# A nanobody on the helical face of a clostridial DUF6547 protein

The nanobody covered a largely helical surface of its target, a DUF6547 family protein from Clostridium, where acidic side chains lay among serines, glutamines and a few hydrophobic groups. Nothing here was measured: the structures were predicted, and every effect on binding was judged from those models.

Target sequence: MEKGLLYYKEFIDKLVDMSKSCTDANNIKNGSYPKVAVYQNMNAILEKLSQEERQVLSDSIQSCYSSAVFDVLSYLEWLSCCRNMQISIDGEILSSSTFEGFSDDFIGRSNDWEWPK

Starting nanobody: EVQLLESGGGLVQPGGSLRLSCAASGRTFSIRVMGWFRQAPGKGREFVATIVWFSGSTYYGDSVKGRFTISRDNSKNTAYLQMNSLRAEDTAVYYCAAARRFSPLFRSPEVYDYWGQGTQVTVSS

This is the structural model for those sequences.
């Protein structure tokens, strides 16, 4: 039970970290992908954009990236609530109902909401 | 549900400064974007500024760029609008707005989910 809560917090916090690590958004904001053939067309496009245009595109991509994680968690929340789905790590069932639920806990932690004591 | 509470409006002389505050309450962890619009009599709501919570990116309307600065505090529940070098044409009711998702159409009032009551800013000599 204590491990189930610890593993749940780690699960959510890892997803938050993953959702913030959108390489495409960072490359677009910084103005280039790596200088290799597979990115040649994207780099040519980025050279034509102003800094503000890259900033808007980067924010749009980051938002889509984070929203995909949120949408998956919303579905898992429905499965847990309405289809009795359980997630376990190393035999410990995650305590996913203790706080605000998968999706709201993810958004809260993404915005630096502190876990309740 | 999110409620927005504005403060800091008032009367100021041309060239002066004001700082508007917008405090969010309720389900504030769902907010991804906060911004400011203004409305002068007989006109529609004009985009003033917005800040993106997750990136810190800021965007400004052309008429205020260089004079106004939008910021957020470390609590991430309050946005500020520092208005410097105020002019008579800045006179308007200023509205705080917030959205649950970022949109590249952030200059349009229609993409914002929550609105404050507005605070009057009057610039007159």
């Amino acid at each position: 039970m204590e491990k189930g809560l610890l593993y749940y917090k780690e699960f959510i916090d890892k997803l938050v970290d993953m959702s913030k690590s959108c390489t495409d958004a960072n490359n677009i904001k910084n103005g280039s992908y790596p200088k290799v053939a597979v990115y040649q067309n994207m780099n040519a496009i980025l050279e034509k954009l102003s800094q503000e245009e890259r900033q808007v595109l980067s924010d749009s991509i980051q938002s889509c990236y984070s929203s995909a994680v949120f949408d998956v968690l919303s579905y898992l929340e429905w499965l847990s609530c309405c289809r009795n789905m359980q997630i376990s790590i190393d035999g410990e069932i995650l305590s996913s109902s203790t706080f605000e639920g998968f999706s709201d806990d993810f958004i809260g932690r993404s915005n630096d909401w502190e876990w309740p004591k | 549900e999110v409620q927005l509470l504005e403060s800091g409006g008032g009367l100021v002389q041309p060239g002066g400064s004001l700082r508007l505050s917008c405090a969010a309450s309720g389900r504030t962890f769902s907010i991804r974007v906060m911004g400011w619009f203004r409305q002068a009599p007989g006109k529609g709501r004009e985009f003033v500024a917005t800040i993106v919570w997750f990136s810190g990116s800021t965007y400004y309307g052309d008429s205020v760029k260089g004079r106004f600065t939008i910021s957020r505090d470390n609590s991430k529940n309050t946005a500020y609008l520092q208005m410097n070098s105020l002019r008579a044409e800045d006179t308007a009711v200023y509205y705080c707005a917030a959205a649950r998702r970022f949109s590249p159409l952030f200059r349009s009032p229609e993409v914002y989910d929550y609105w404050g009551q507005g605070t009057q800013v009057t610039v007159s000599s």

Numbering runs sequentially along each chain and follows no antibody scheme. Each trial mutated the best design so far.

## 1. Position 106

Phenylalanine 106 to tryptophan enlarged a CDR3 ring that rested on target Val56. The mutation was predicted to be severely damaging and was dropped. No reliable binding pose emerged, perhaps because the larger indole did not fit.

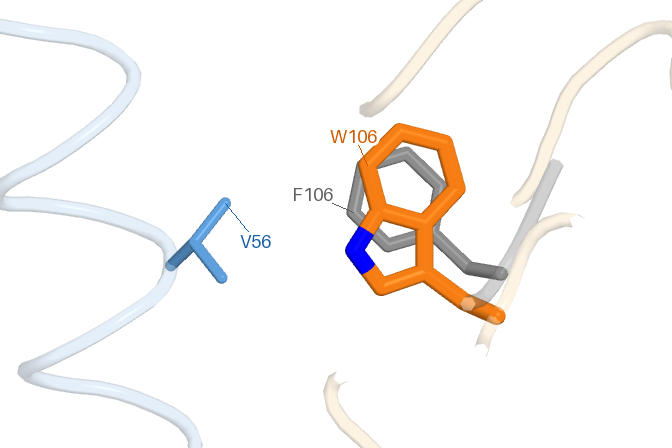
Phenylalanine 106 to tryptophan beside target Val56, with the old side chain gray, the new one orange and the target blue. These views use one predicted model apiece and draw its polar contacts as dashes; the text goes by what most predictions agree on, which may be fewer bonds.

## 2. Position 32

Arginine 32 to glutamine neutralized a CDR1 residue that grazed target Ser66 and Ile107. The modelled interaction got stronger, and the mutation was kept. Gln32 only brushed target Ser63, but binder Arg27 gained a salt bridge to target Glu100, suggesting an indirect benefit through the loop.

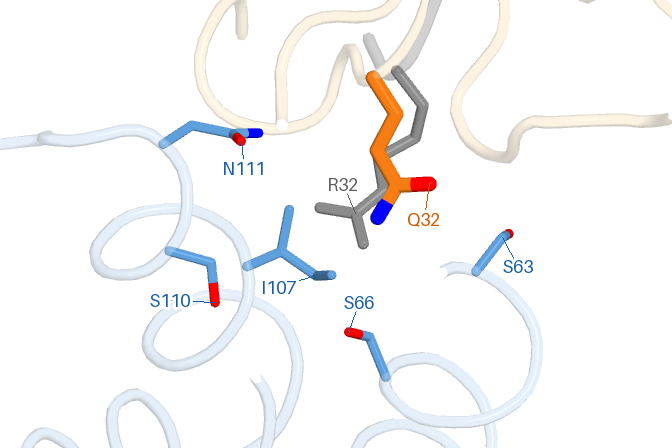
Arginine 32 to glutamine near target Ser63, Ser66 and Ile107.

## 3. Position 53

Tryptophan 53 to tyrosine shrank a CDR2 ring lying against target Asn111. This was predicted to be advantageous and was carried forward. Tyr53 had no stable partner, and binder Val52 eased off target Asp59, while binder Arg101 gained a salt bridge to target Asp71. The smaller ring may have let the nanobody settle differently.

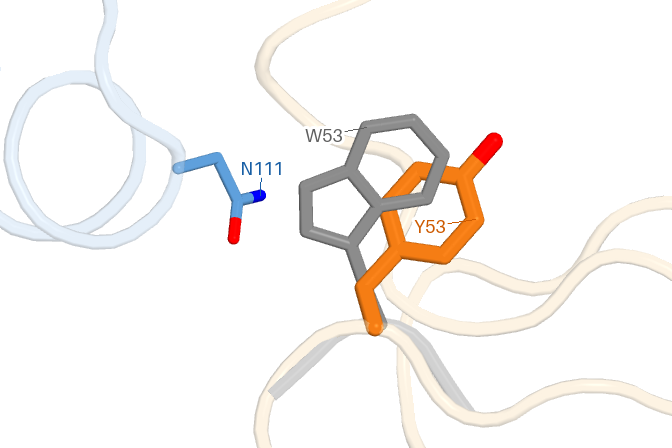
Tryptophan 53 to tyrosine beside target Asn111.

## 4. Positions 32, 54 and 55

Glutamine 32 to leucine accompanied two CDR2 mutations, phenylalanine 54 to histidine and serine 55 to lysine. Gln32 had skimmed target Ile107 and Asn111, Phe54 had covered target Asp59, Gln62 and Ser63, and Ser55 had hydrogen-bonded to that aspartate. The modelled interaction became far weaker, and the set was discarded. No dependable pose remained; crowding around target Asp59 was one possible cause.

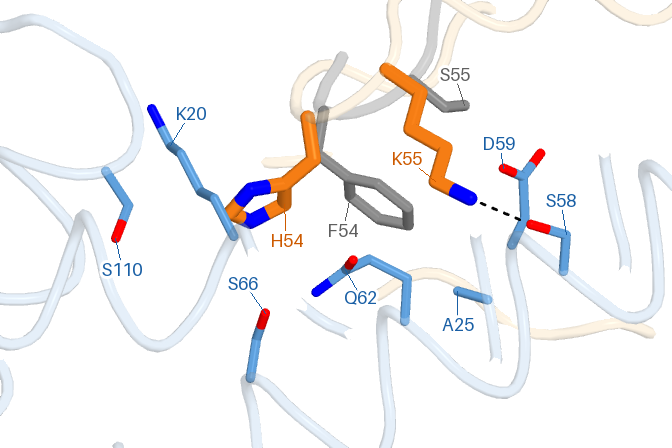
Serine 55 to lysine and phenylalanine 54 to histidine near target Asp59 and Gln62.

## 5. Positions 53, 56 and 107

Tyrosine 53 to leucine and glycine 56 to aspartate in CDR2 joined arginine 107 to tyrosine in CDR3. Only Arg107 had held a steady contact, a salt bridge to target Glu52. Predicted to be damaging, the combination was rejected. None of the new residues engaged the target steadily, but the lost bridge could not be singled out as the cause.

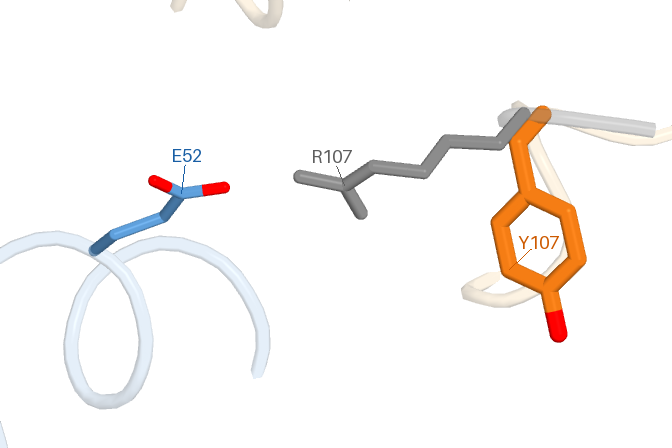
Arginine 107 to tyrosine beside target Glu52.

## 6. Position 59

Tyrosine 59 to asparagine replaced a CDR2 residue that lay on target Gln55 and Val56, hydrogen-bonding to their backbone and to target Asp59. The modelled interaction weakened sharply, so tyrosine stayed. Asn59 scarcely reached target Val56, and two other links vanished: binder Thr58 to target Gln55, and binder Arg107 to target Glu52. The ring probably braced this region.

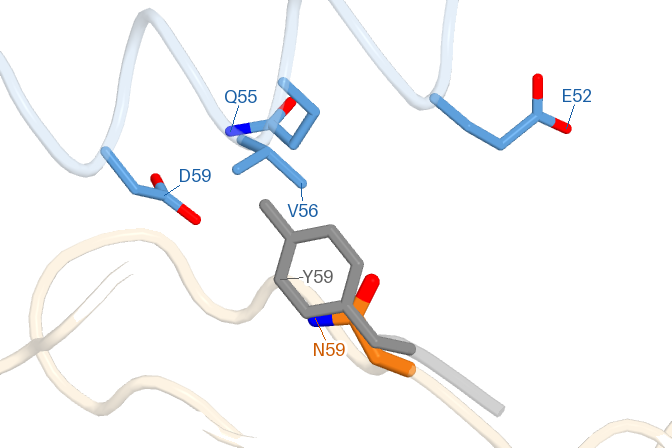
Tyrosine 59 to asparagine near target Gln55, Val56 and Asp59.

## 7. Position 55

Serine 55 to arginine put a positive charge where a small CDR2 residue had hydrogen-bonded to target Asp59. It was predicted to be highly damaging and was not retained. The complex had no trustworthy pose. As with lysine earlier, a long side chain may have lacked room despite its complementary charge.

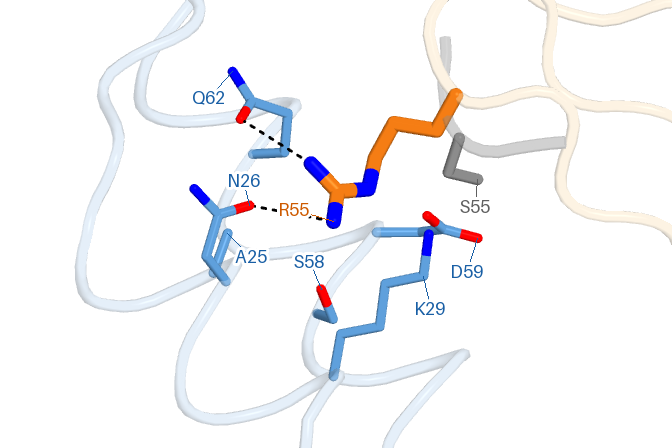
Serine 55 to arginine near target Lys29, Asp59 and Gln62.

## 8. Position 59

Tyrosine 59 to isoleucine placed a branched hydrocarbon where the phenol had engaged target Gln55, Val56 and Asp59. The modelled interaction was much weaker, and the mutation was dropped. Ile59 merely grazed target Glu52 and Val56. Target Gln55 gained a hydrogen bond from binder Ser57 but lost that from Thr58, and binder Phe102 left target Ser63. Hydrophobicity alone was apparently insufficient.

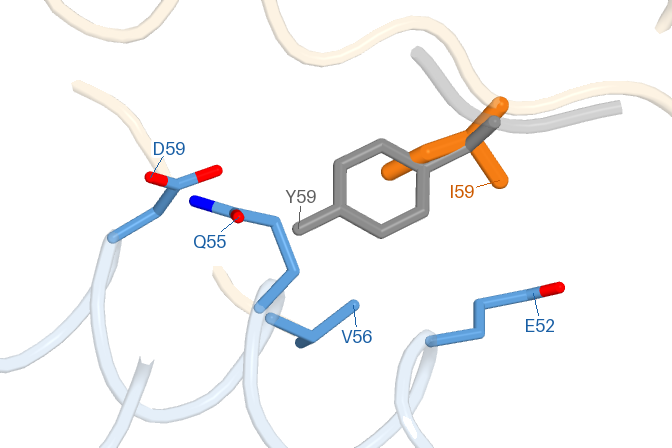
Tyrosine 59 to isoleucine near target Glu52, Gln55, Val56 and Asp59.

## 9. Positions 52, 101 and 105

Valine 52 to isoleucine in CDR2 came with arginine 101 to serine and leucine 105 to glycine in CDR3. Val52 had brushed target Asp59, Arg101 had paired with target Asp71, and Leu105 had lacked a stable partner. The trio was predicted to be damaging and was set aside. Only the salt bridge disappeared, making it the likeliest cause, though glycine may also have loosened the loop.

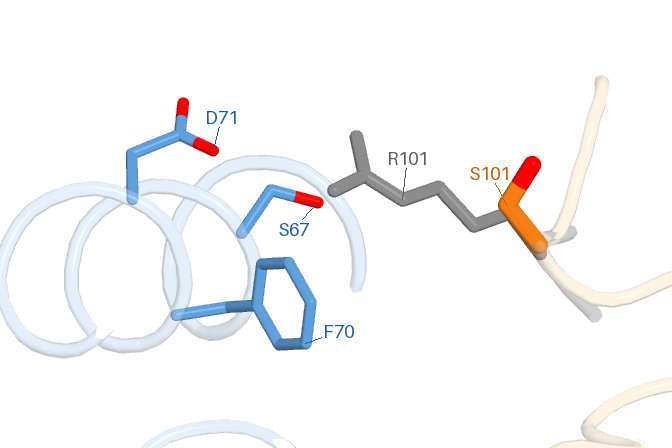
Arginine 101 to serine near target Ser67, Phe70 and Asp71.

## 10. Positions 29, 30 and 56

Phenylalanine 29 to tyrosine and serine 30 to isoleucine in CDR1 accompanied glycine 56 to aspartate. Phe29 had rested on target Gly108, its backbone hydrogen-bonded to target Asn111; Ser30 had skimmed target Ile107, and Gly56 had made no lasting contact. The modelled interaction strengthened, and all three were kept.

Tyr29 preserved the old contacts, spread onto target Glu100, Asp104 and Trp113, and hydrogen-bonded to Glu100, which lost its bridge to binder Arg27. Ile30 made only glancing contacts and Asp56 no steady ones. Tyrosine was the plausible contributor, although it was not tested alone.

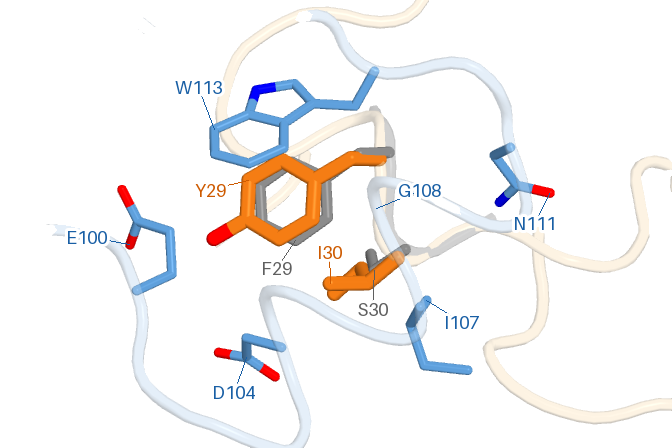
Phenylalanine 29 to tyrosine and serine 30 to isoleucine near target Glu100, Asp104, Ile107 and Trp113.

## 11. Positions 54, 57 and 107

This trial combined phenylalanine 54 to leucine, serine 57 to valine and arginine 107 to glutamate. Phe54 had covered target Asp59, Gln62 and Ser63; Ser57 in CDR2 had touched target Gln55 and hydrogen-bonded to Asp59; Arg107 had paired with target Glu52. The set was predicted to be severely damaging and was discarded. No credible pose survived. Lost ring packing, a missing hydroxyl and charge repulsion could each have contributed.

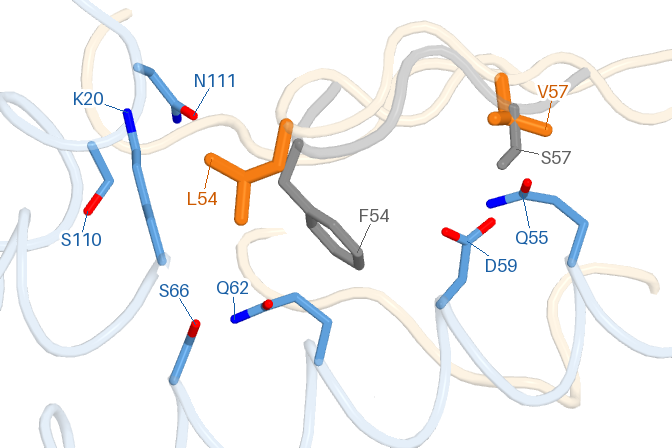
Phenylalanine 54 to leucine and serine 57 to valine near target Gln55, Asp59 and Gln62.

## 12. Positions 27, 29 and 54

Arginine 27 to valine, tyrosine 29 to asparagine and phenylalanine 54 to histidine replaced the CDR1 salt-bridge partner of target Asp104 and the rings over target Gly108 and Gln62. A far weaker modelled interaction ruled them out. Val27 had no steady partner. Asn29 bonded to the backbone of target Asp104 but lost target Glu100 and Trp113. His54 kept its packing and added a hydrogen bond to target Asp59, so the CDR1 losses seemed the likelier explanation.

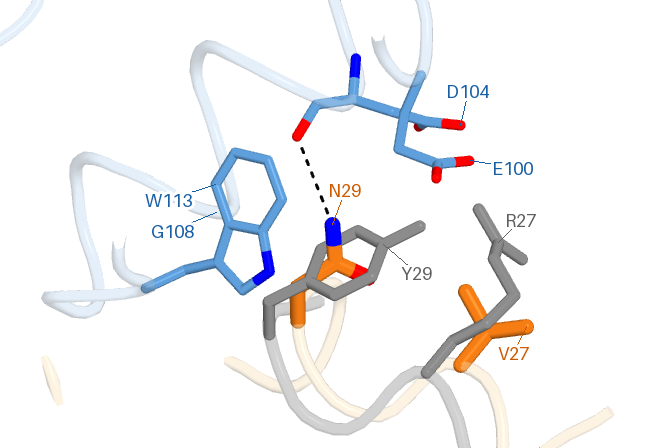
Tyrosine 29 to asparagine and arginine 27 to valine near target Glu100, Asp104 and Trp113.

## 13. Position 107

Arginine 107 to histidine altered only the CDR3 partner of target Glu52. It was predicted to be tolerated, with no clear gain, so arginine remained. His107 made no stable contact, suggesting that the salt bridge was dispensable, perhaps because binder Lys65 also paired with that glutamate.

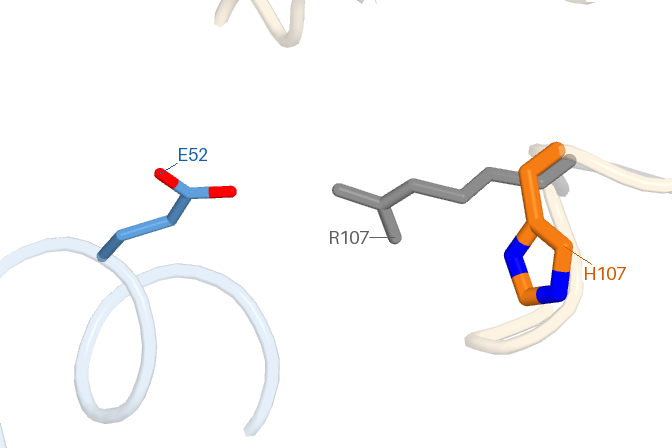
Arginine 107 to histidine beside target Glu52.

## 14. Positions 29, 31 and 102

Tyrosine 29 to phenylalanine and isoleucine 31 to valine in CDR1 joined phenylalanine 102 to tryptophan in CDR3. Tyr29 had hydrogen-bonded to target Glu100 and the Ile31 backbone to target Asn111, while Phe102 had lain across target Asp59, Ser60 and Ser63. The modelled interaction got weaker, and none was kept.

Phe29 retained the packing but lost the bond to target Glu100, which again paired with binder Arg27. Val31 kept its backbone bond, and Trp102 additionally reached target Val56. The missing hydroxyl or the bulkier indole might have been responsible.

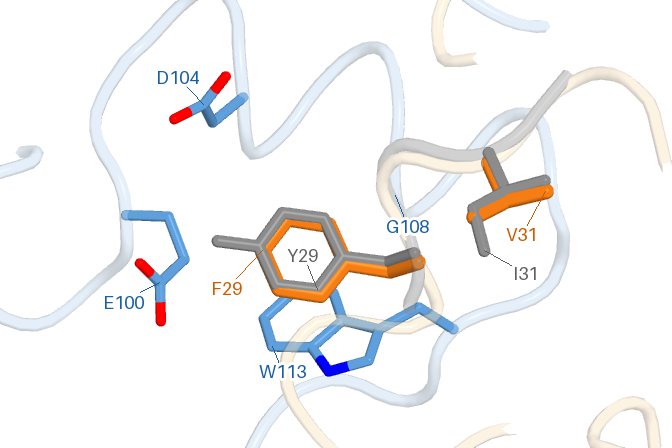
Tyrosine 29 to phenylalanine and isoleucine 31 to valine near target Glu100, Gly108 and Trp113.

## 15. Position 101

Arginine 101 to leucine neutralized the CDR3 partner of target Asp71. The mutation was predicted to be damaging and was rejected. Leu101 only brushed target Ser67. Together with the earlier serine variant, this suggested that the salt bridge mattered.

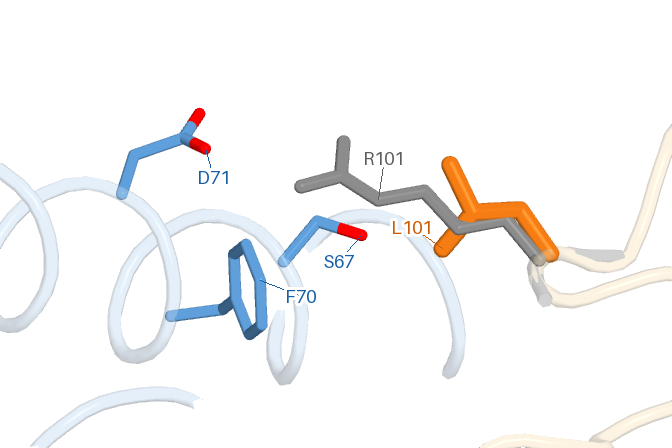
Arginine 101 to leucine near target Ser67, Phe70 and Asp71.

## 16. Position 59

Tyrosine 59 to arginine introduced a charge where the phenol had met target Glu52, Gln55, Val56 and Asp59. The modelled interaction weakened, and tyrosine was retained. Arg59 lay against target Val56 and formed a salt bridge to target Asp59, possibly explaining a milder loss than with asparagine or isoleucine. Binder Thr58, Lys65 and Phe102 each lost a contact, which gains by binder Tyr29 and Arg101 apparently did not offset.

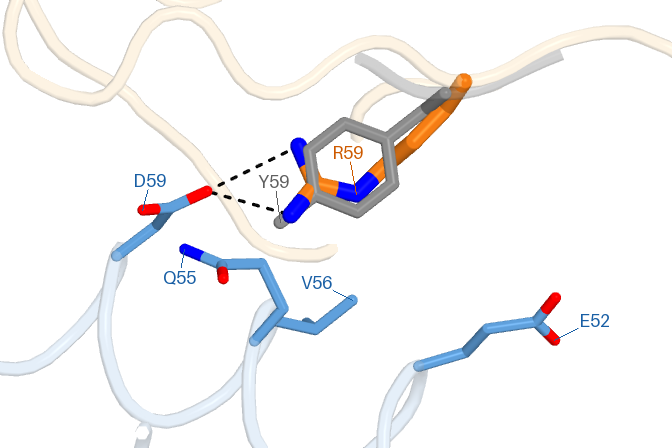
Tyrosine 59 to arginine near target Glu52, Gln55, Val56 and Asp59.

## The resulting design

The best design overall came from trial 10 and differed from the start by Tyr29, Ile30, Gln32, Tyr53 and Asp56. Its modelled interaction was far stronger than the original, with moderate confidence in the predicted interface.

Final nanobody: EVQLLESGGGLVQPGGSLRLSCAASGRTYIIQVMGWFRQAPGKGREFVATIVYFSDSTYYGDSVKGRFTISRDNSKNTAYLQMNSLRAEDTAVYYCAAARRFSPLFRSPEVYDYWGQGTQVTVSS

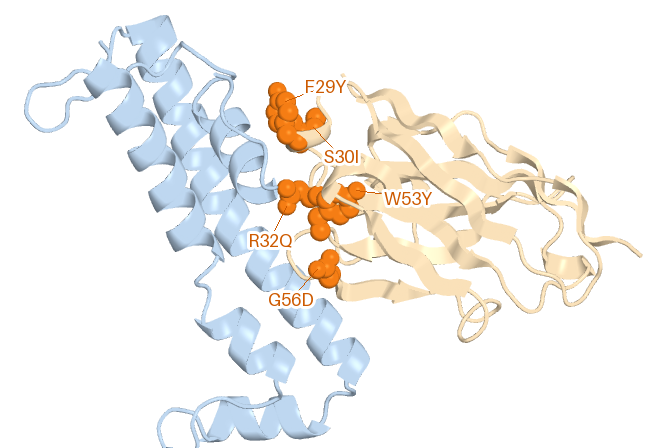
The final complex, with the target pale blue, the binder pale orange and the mutated side chains as orange spheres.

## What this target wants from a binder

The predictions favored aromatic rings laid against the target, especially rings that also formed hydrogen bonds. Binder Tyr59, over target Gln55 and Val56, outperformed every replacement tried. Binder Tyr29 appeared to suit target Glu100, although that evidence came from combined mutations. Binder Phe54, Phe102 and Phe106 supplied further packing, while the small hydroxyls of binder Ser55 and Ser57 met target Asp59.

Positive charge was favored selectively: at binder Arg101 facing target Asp71, and probably at binder Arg27 facing target Asp104, whereas binder position 107 tolerated histidine. The predictions argued against a long basic side chain at binder position 55, tryptophan at 106, a neutral residue at 101, and giving up the tyrosine at 59.